# Side chains at a minibinder's interface with an antidote protein

The target is a bacterial addiction module antidote protein.

Target sequence: MMKEEFKPFDAAEYLETVEDMAGYLDACLDEDTGDGMLVRLALKDIARAYGMTQIARDTGLGRESLYKALGRGGNPEFATIMKVIKALGLKLHASTA

Starting binder: PSEEEIVAERLIEELLKSETKTVLVENKKGYVVALEIIDEISEDTYIVRVFLLKPGEPSNAGLFVAVIINGKLYAKPEQLKAFYDSLKKVFQN

Folding the sequences together gives this model.
């Protein structure tokens, strides 16, 4: 019987390509209950995978401000979310369920 | 209890103790089962993201949201089956 090894998990480590990042955001959009928490956390994971310093530069936000805005307790303005999405090279599309 | 049920209990125990609010278990073949606390409703109730990663599949294919109540995972029947099947795969190194 093999012993289990429990480790910390970081979703950002599994986002290697822009296609991974886009698919991940889509999956979190599908699972979000409507309050935007999963989407915000997804953007944080993607930004960390992409490079938080680069995203902070491209959005004009401080790096700590970006971590806070996309964190579990964050409540960023929608304009901030759109700046992050654009900086990541992503585009939002609407579709029906 | 099955071996995957014992591991699930231990995985959840480790999650609830963790400073990172995350935990994973993995094998050498690339199967991963991971949990992340995204909200704490009360001391015994948590909203979690569940990640079931498989070799050769997109990293987002096994993502879903579940609830932990009193150390037990609750989700749709098909999601629970996938969770336990993935744990079994991790054990089968």
């Amino acid at each position: 019987m093999m012993k289990e090894e429990f480790k910390p998990f970081d979703a950002a480590e599994y986002l290697e390509t822009v296609e991974d990042m886009a698919g991940y955001l889509d999956a979190c959009l599908d699972e979000d209950t409507g309050d935007g928490m999963l989407v915000r956390l997804a953007l944080k994971d993607i930004a960390r995978a992409y490079g938080m310093t680069q995203i902070a530069r491209d959005t004009g936000l401080g790096r700590e401000s970006l971590y806070k805005a996309l964190g579990r307790g964050g409540n960023p303005e929608f304009a901030t979310i759109m700046k992050v999405i654009k900086a990541l090279g992503l585009k939002l599309h609407a579709s029906t369920a | 209890p099955s071996e995957e049920e014992i591991v699930a209990e231990r995985l959840i125990e480790e999650l609830l103790k963790s400073e990172t609010k995350t935990v994973l278990v993995e094998n050498k073949k690339g199967y991963v089962v991971a949990l992340e606390i995204i909200d704490e409703i009360s001391e015994d109730t948590y909203i979690v993201r569940v990640f079931l990663l498989k070799p050769g599949e997109p990293s987002n294919a096994g993502l879903f949201v579940a609830v932990i109540i009193n150390g037990k995972l609750y989700a749709k029947p098909e999601q629970l089956k996938a969770f336990y099947d993935s744990l079994k795969k991790v054990f089968q190194n």

Every structure and every effect on binding described here comes from computation, not experiment.

## The surface around target Tyr14 and Gly23

Q: Binder Leu53, on strand 3, rests against target Tyr14. Does Leu53→Val leave predicted binding unchanged?

A: Yes, essentially, so the starting design remains the baseline. The shorter valine only grazes Tyr14, and binder Asn60 loses its hydrogen bond to the backbone of target Gly23, apparently at little cost.

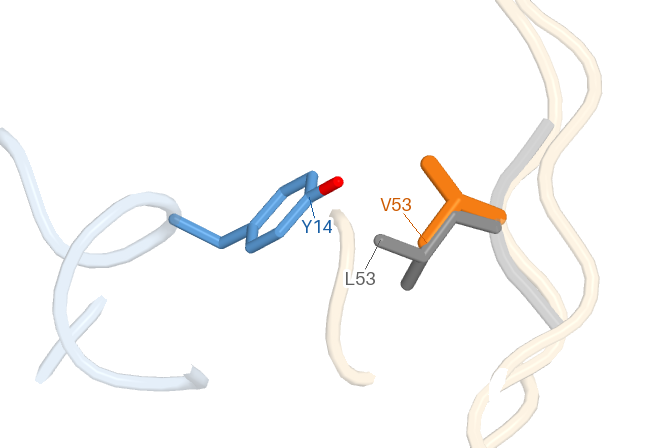
Leu53→Val beside target Tyr14, with the old side chain gray, the new one orange and target residues blue. Each close-up shows one of several predicted models, with close polar atoms joined by dashes; the text counts only contacts that most of the models share.

Q: Binder Asn60, in a loop, touches target Gly23 and hydrogen-bonds to its backbone. Does Asn60→Asp improve predicted binding?

A: No, it is neither better nor worse. Aspartate keeps the contact without the hydrogen bond, again suggesting that this bond matters little.

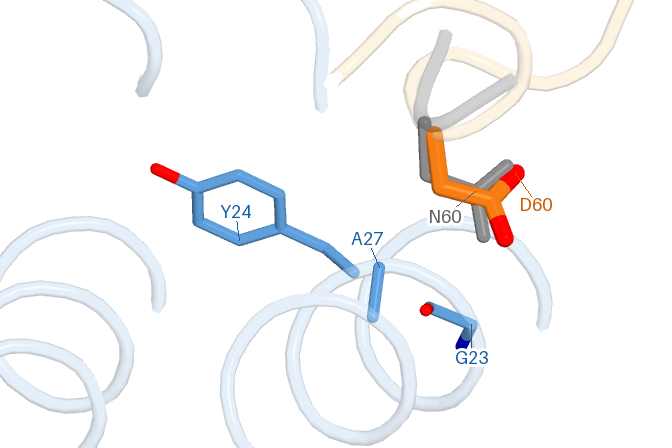
Asn60→Asp with target Gly23, Tyr24 and Ala27.

Q: Back at binder Leu53, against target Tyr14, is modelled binding preserved in the Leu53→Ile variant?

A: Preserved and improved, making this the baseline. Isoleucine still meets Tyr14, although binder Asn60 loses its hydrogen bond. Branching near the backbone suits a strand, and isoleucine may combine that advantage with the reach that valine lacks.

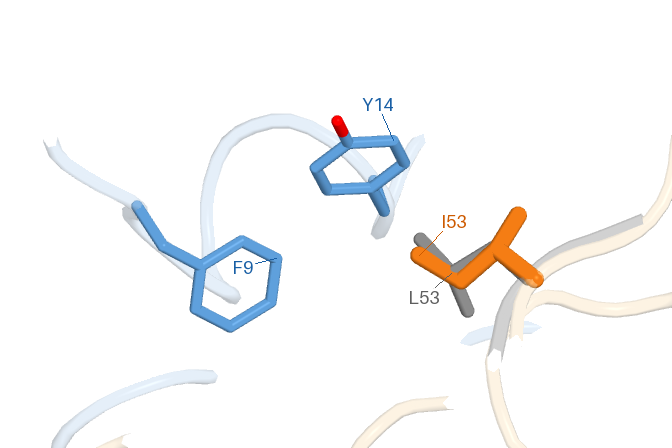
Leu53→Ile with target Phe9 and Tyr14.

## Helix 1 and the sheet

Q: Binder Arg10, on helix 1, forms a salt bridge with target Glu4 and touches Phe6. Binder Ala34, on strand 2, meets target Phe9, and Ile53 meets target Tyr14. Could Arg10→Val + Ala34→Ile + Ile53→Trp cost the binder some predicted grip?

A: Yes, the modelled grip loosens greatly, and the binder can no longer be placed reliably. Crowding or loss of the salt bridge could contribute, but no single replacement can be blamed.

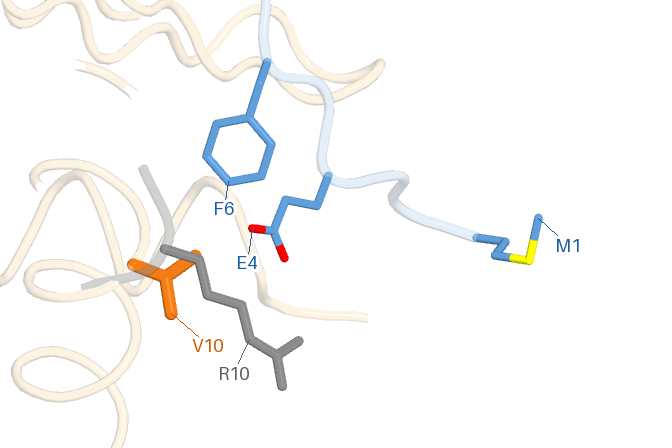
Arg10→Val with target Met1, Glu4 and Phe6.

Q: Binder Phe64, on strand 4, just brushes target Glu31. Does Phe64→Tyr leave computed binding unchanged?

A: Yes, about the same. Tyrosine makes equally faint contact, so its hydroxyl seems to add nothing useful.

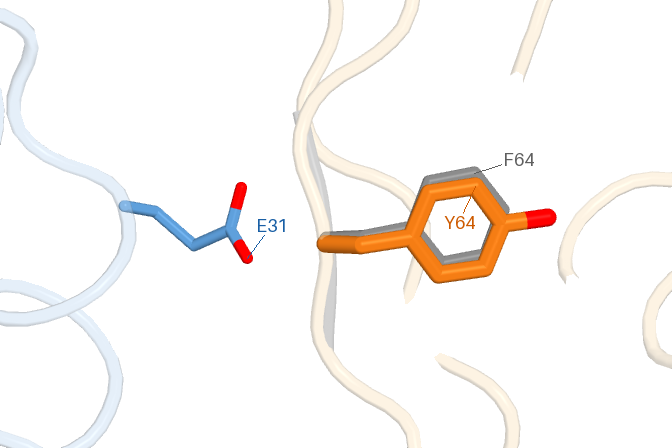
Phe64→Tyr beside target Glu31.

Q: Binder Glu14, on helix 1, lies against target Phe6. Is Glu14→Asp an improvement in predicted binding?

A: No, it ranks level with the baseline. Aspartate still reaches the ring and keeps the charge, which probably explains the tolerance.

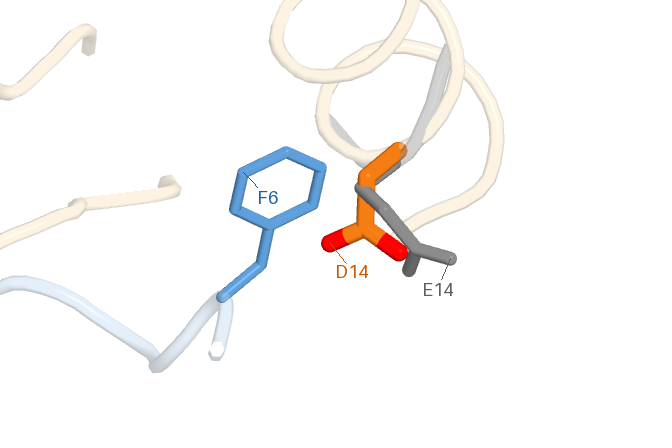
Glu14→Asp beside target Phe6.

Q: Binder Ile6, also on helix 1, has no consistent target contact. Is predicted binding preserved with Ile6→Gln?

A: Yes, essentially preserved. Glutamine finds no partner either, so the added polarity likely falls outside the interface.

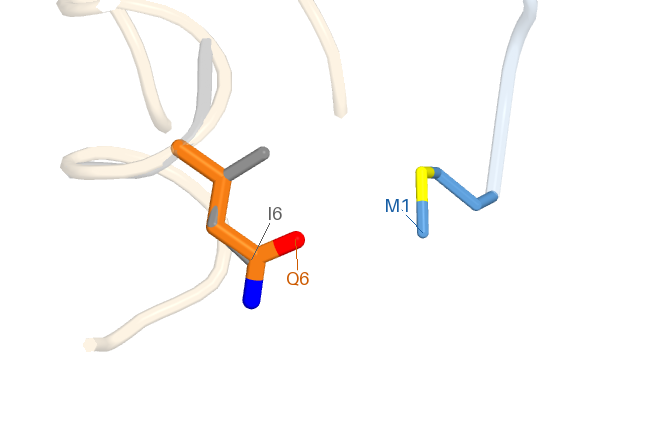
Ile6→Gln with target Met1.

Q: Binder Ala34 sets its methyl group against target Phe9. Could Ala34→Arg weaken the modelled grip?

A: Yes, severely, and no trustworthy arrangement of the complex emerges. A long, charged side chain probably cannot fit beside the ring. A need for small size would also fit the earlier variant containing Ala34→Ile, though that one carries other replacements.

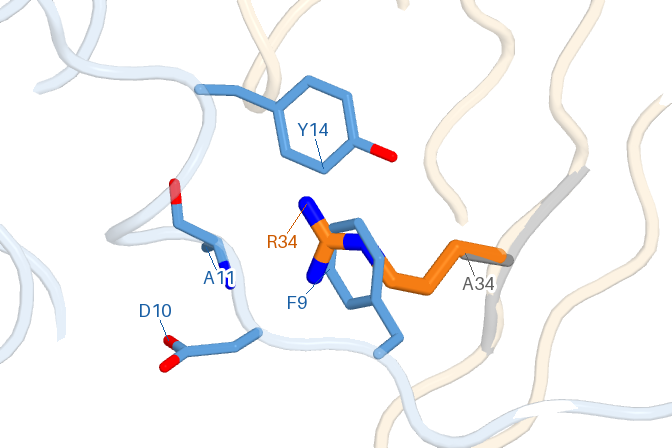
Ala34→Arg, laid onto the earlier design's pose, with target Phe9, Asp10, Ala11 and Tyr14.

Q: Binder Leu24, on strand 1, shares a backbone hydrogen bond with target Lys7 and nestles against Lys7, Pro8 and Phe9. Does Leu24→Trp leave predicted binding unchanged?

A: No, predicted binding falls sharply, and the binder's placement becomes uncertain. The bulky indole may keep the two backbones from pairing.

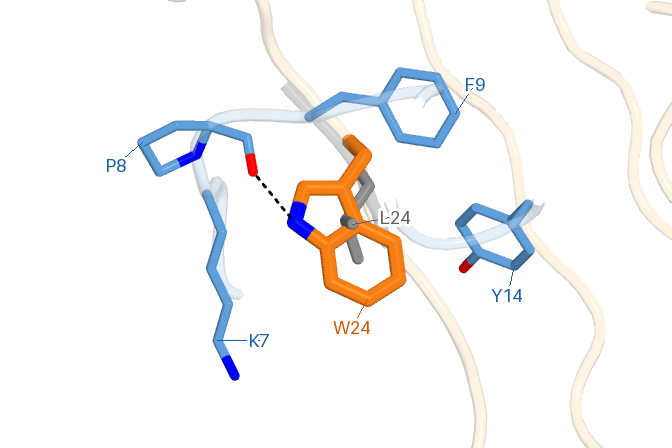
Leu24→Trp with target Lys7, Pro8, Phe9 and Tyr14.

Q: Binder Glu13, on helix 1, makes no lasting contact with the target. Does Glu13→Asp improve computed binding?

A: No, it is neither better nor worse. Aspartate also stays clear of the target, so the shortening presumably goes unfelt.

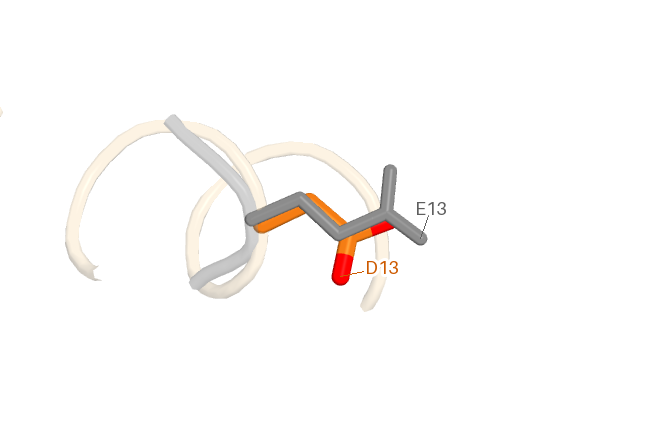
Glu13→Asp, with no target residue near enough to draw.

Q: On strand 1, binder Val23 touches target Phe6, and Leu24 lies along target Lys7 to Phe9. Binder Ser59, in a loop, touches target Tyr14. Is predicted binding preserved with Val23→Leu + Leu24→Ile + Ser59→Val?

A: No, it is reduced. Leu23 keeps Phe6, and Ile24 keeps the backbone bond but loses target Pro8, which binder Thr20 now touches. Val59 adds target Tyr24, while binder Arg10 loses its salt bridge to target Glu4. The fit along strand 1 may be disturbed, but the replacements' effects cannot be separated.

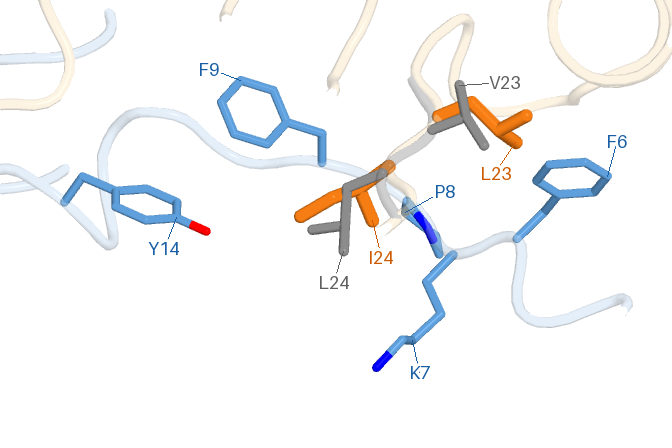
Val23→Leu + Leu24→Ile with target Phe6, Lys7, Pro8, Phe9 and Tyr14.

## The target's helical face

Q: Binder Arg49, on strand 3, hydrogen-bonds to target Tyr24, touches Leu38 and forms a salt bridge with Asp45. Could Arg49→Met cost some predicted grip?

A: No, the modelled grip tightens, and Met49 joins Ile53 in the baseline. Methionine gives up both polar interactions and lies against Tyr24 and Leu38. This largely hydrophobic patch probably prefers a flexible nonpolar chain to a charge that must shed water.

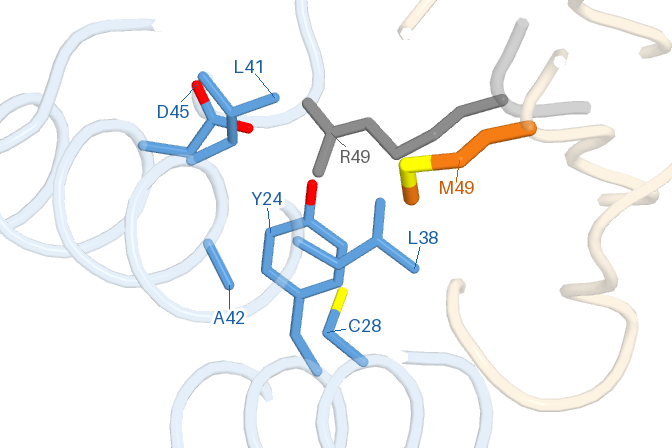
Arg49→Met with target Tyr24, Cys28, Leu38, Leu41, Ala42 and Asp45.

Q: Binder Glu57 sits in a loop without a regular target partner. Does Glu57→Pro leave predicted binding unchanged?

A: Yes, effectively, and the baseline stands. Proline gains no contact, while binder Ser59 slips off target Tyr14 and binder Asn60 off target Tyr24, with no evident penalty.

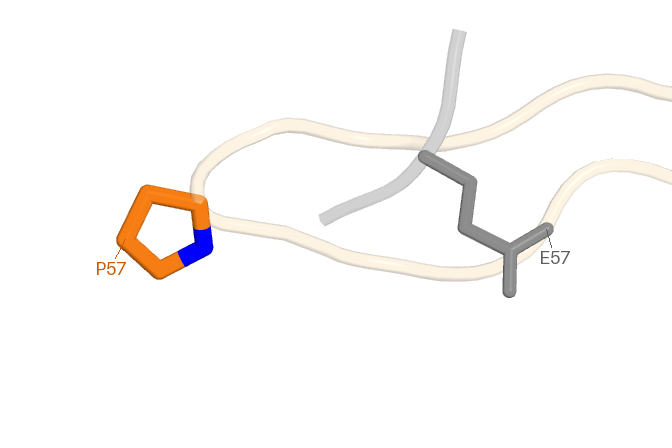
Glu57→Pro, with the old binder laid onto the new pose and no target residue near enough to draw.

Q: Binder Asn60 now rests on target Gly23 and Tyr24. Does Asn60→Leu represent an improvement in modelled binding?

A: Yes, and it enters the baseline. Leucine contacts target Ala11, Tyr14, Leu15 and Tyr24, while binder Phe51 loses Ala11. Filling this nonpolar hollow plausibly explains why leucine helps where the similarly sized aspartate does not.

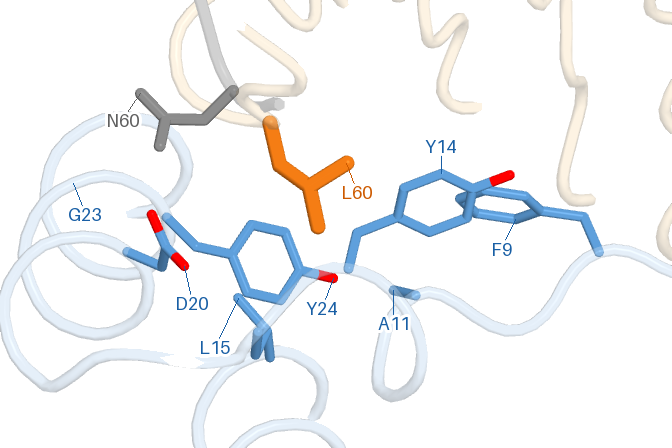
Asn60→Leu with target Phe9, Ala11, Tyr14, Leu15, Asp20, Gly23 and Tyr24.

## The rim of the interface

Q: Binder Glu3, early in helix 1, has no stable target contact. Is predicted binding preserved with Glu3→Lys?

A: Yes, essentially preserved. Lysine only skims target Met1, probably too peripheral a spot for the charge reversal to matter.

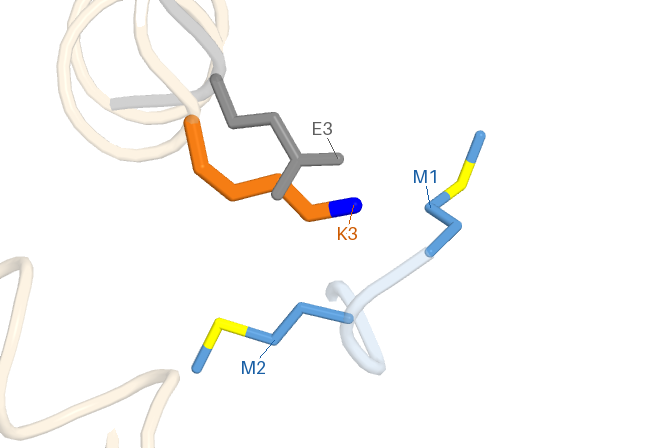
Glu3→Lys with target Met1 and Met2.

Q: Binder Thr22, on strand 1, touches target Phe9 and hydrogen-bonds to its backbone. Could Thr22→Ser loosen the computed grip?

A: No, it stays much as before. Serine keeps both interactions, and binder Val7 picks up target Glu4. Threonine's extra methyl group appears dispensable.

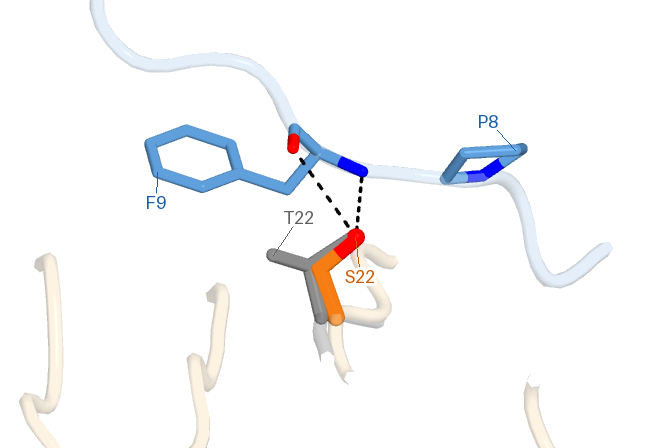
Thr22→Ser with target Pro8 and Phe9.

Q: Binder Glu57 in the loop and Asp85 on helix 2 lack steady target partners, while Phe91, also on helix 2, touches target Glu4. Does Glu57→Pro + Asp85→Asn + Phe91→Leu leave predicted binding unchanged?

A: No, predicted binding rises, and all three enter the baseline. Pro57 meets target Thr17, Asn85 stays unpartnered and Leu91 keeps Glu4. Binder Val32, Phe51 and Ile53 gain target Tyr14, Ala11 and Phe9 respectively, while binder Leu60 leaves target Ala11, Tyr14 and Leu15. This repacking may underlie the gain, but no replacement earns sole credit, and Glu57→Pro alone is neutral on an earlier baseline.

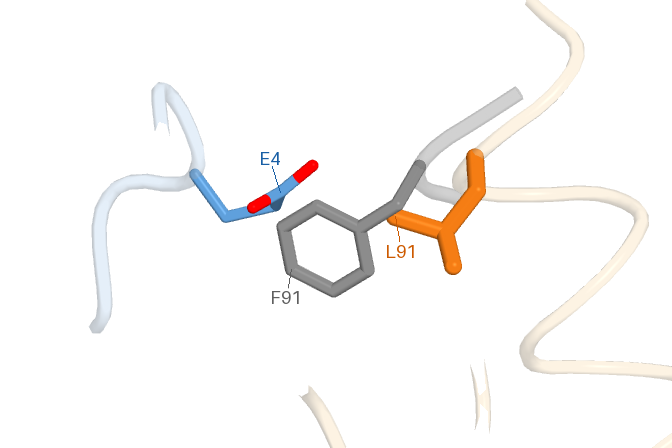
Phe91→Leu beside target Glu4.

Q: Binder Met49 touches target Leu38, the backbone of binder Val65 on strand 4 hydrogen-bonds to target Glu31, and binder Leu91 meets target Glu4. Does Met49→Ile + Val65→Met + Leu91→Asn improve predicted binding?

A: No, it comes out about even. Ile49 only grazes target Leu38 and Leu41, Met65 keeps the bond and adds target Thr33 and Leu38, and Asn91 loses contact. Binder Leu60 regains its former partners, while binder Val32, Phe51 and Pro57 lose their recent ones. Gains and losses may cancel.

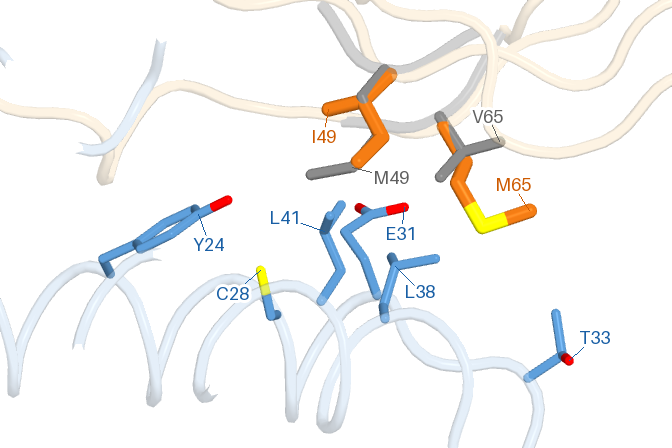
Met49→Ile + Val65→Met with target Tyr24, Cys28, Glu31, Thr33, Leu38 and Leu41.

Q: Binder Glu36, on strand 2, pairs with target Arg72 in the starting design but now merely brushes target Phe9. Is modelled binding preserved with Glu36→Asn?

A: Yes, essentially, and the baseline stands. Asparagine has no persistent contact, suggesting that this position contributes little here.

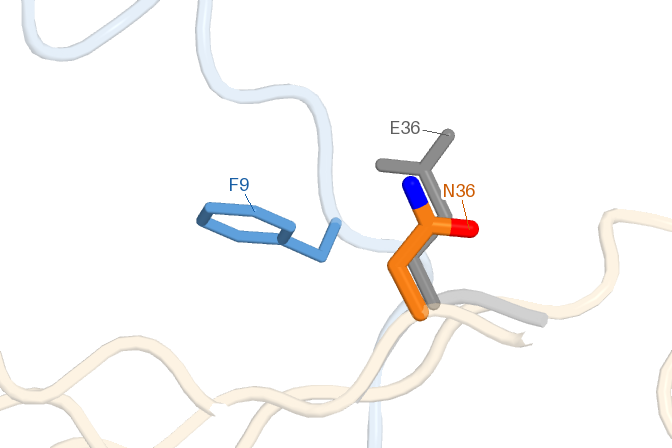
Glu36→Asn beside target Phe9.

## The interface as a whole

The best design carries Arg49→Met + Leu53→Ile + Glu57→Pro + Asn60→Leu + Asp85→Asn + Phe91→Leu. It ranks far above the start in predicted binding, and its interface is modelled with confidence.

Its sequence: PSEEEIVAERLIEELLKSETKTVLVENKKGYVVALEIIDEISEDTYIVMVFLIKPGPPSLAGLFVAVIINGKLYAKPEQLKAFYNSLKKVLQN

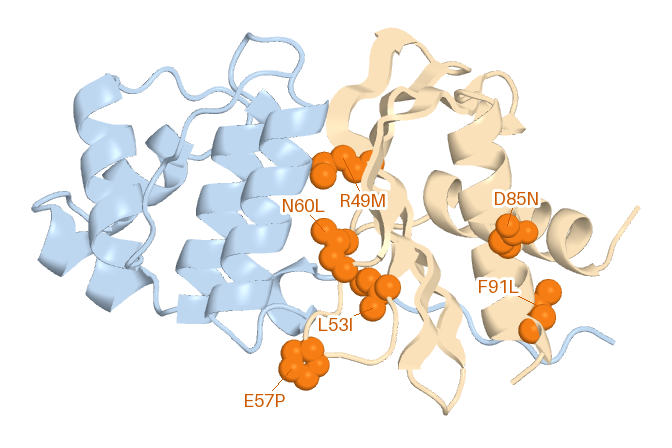
The whole final complex, with the target pale blue, the binder pale orange and side chains that differ from the start as orange spheres.

The predictions favor a largely nonpolar cradle for the target's aromatic rings. Binder Val7, Leu11, Val23 and Val25 surround target Phe6, helped by Arg10 and Glu14. Along target Lys7 to Phe9, the favored binder has a small hydroxyl side chain at 22, leucine with its backbone paired at 24, and alanine at 34.

Against the target's helices, the individually supported choices are methionine at binder position 49, isoleucine at 53 and leucine at 60. With binder Phe51 and Leu63, they cover target Tyr14, Tyr24 and Leu38. Salt bridges complete the modelled interface, linking binder Glu26 to target Lys7 and binder Asp39 to target Arg72.

The predictions argue against arginine at 34 and tryptophan at 24, where space seems tight, and prefer hydrophobic packing to polar side chains at 49 and 60. Single replacements at positions with little target contact make little predicted difference.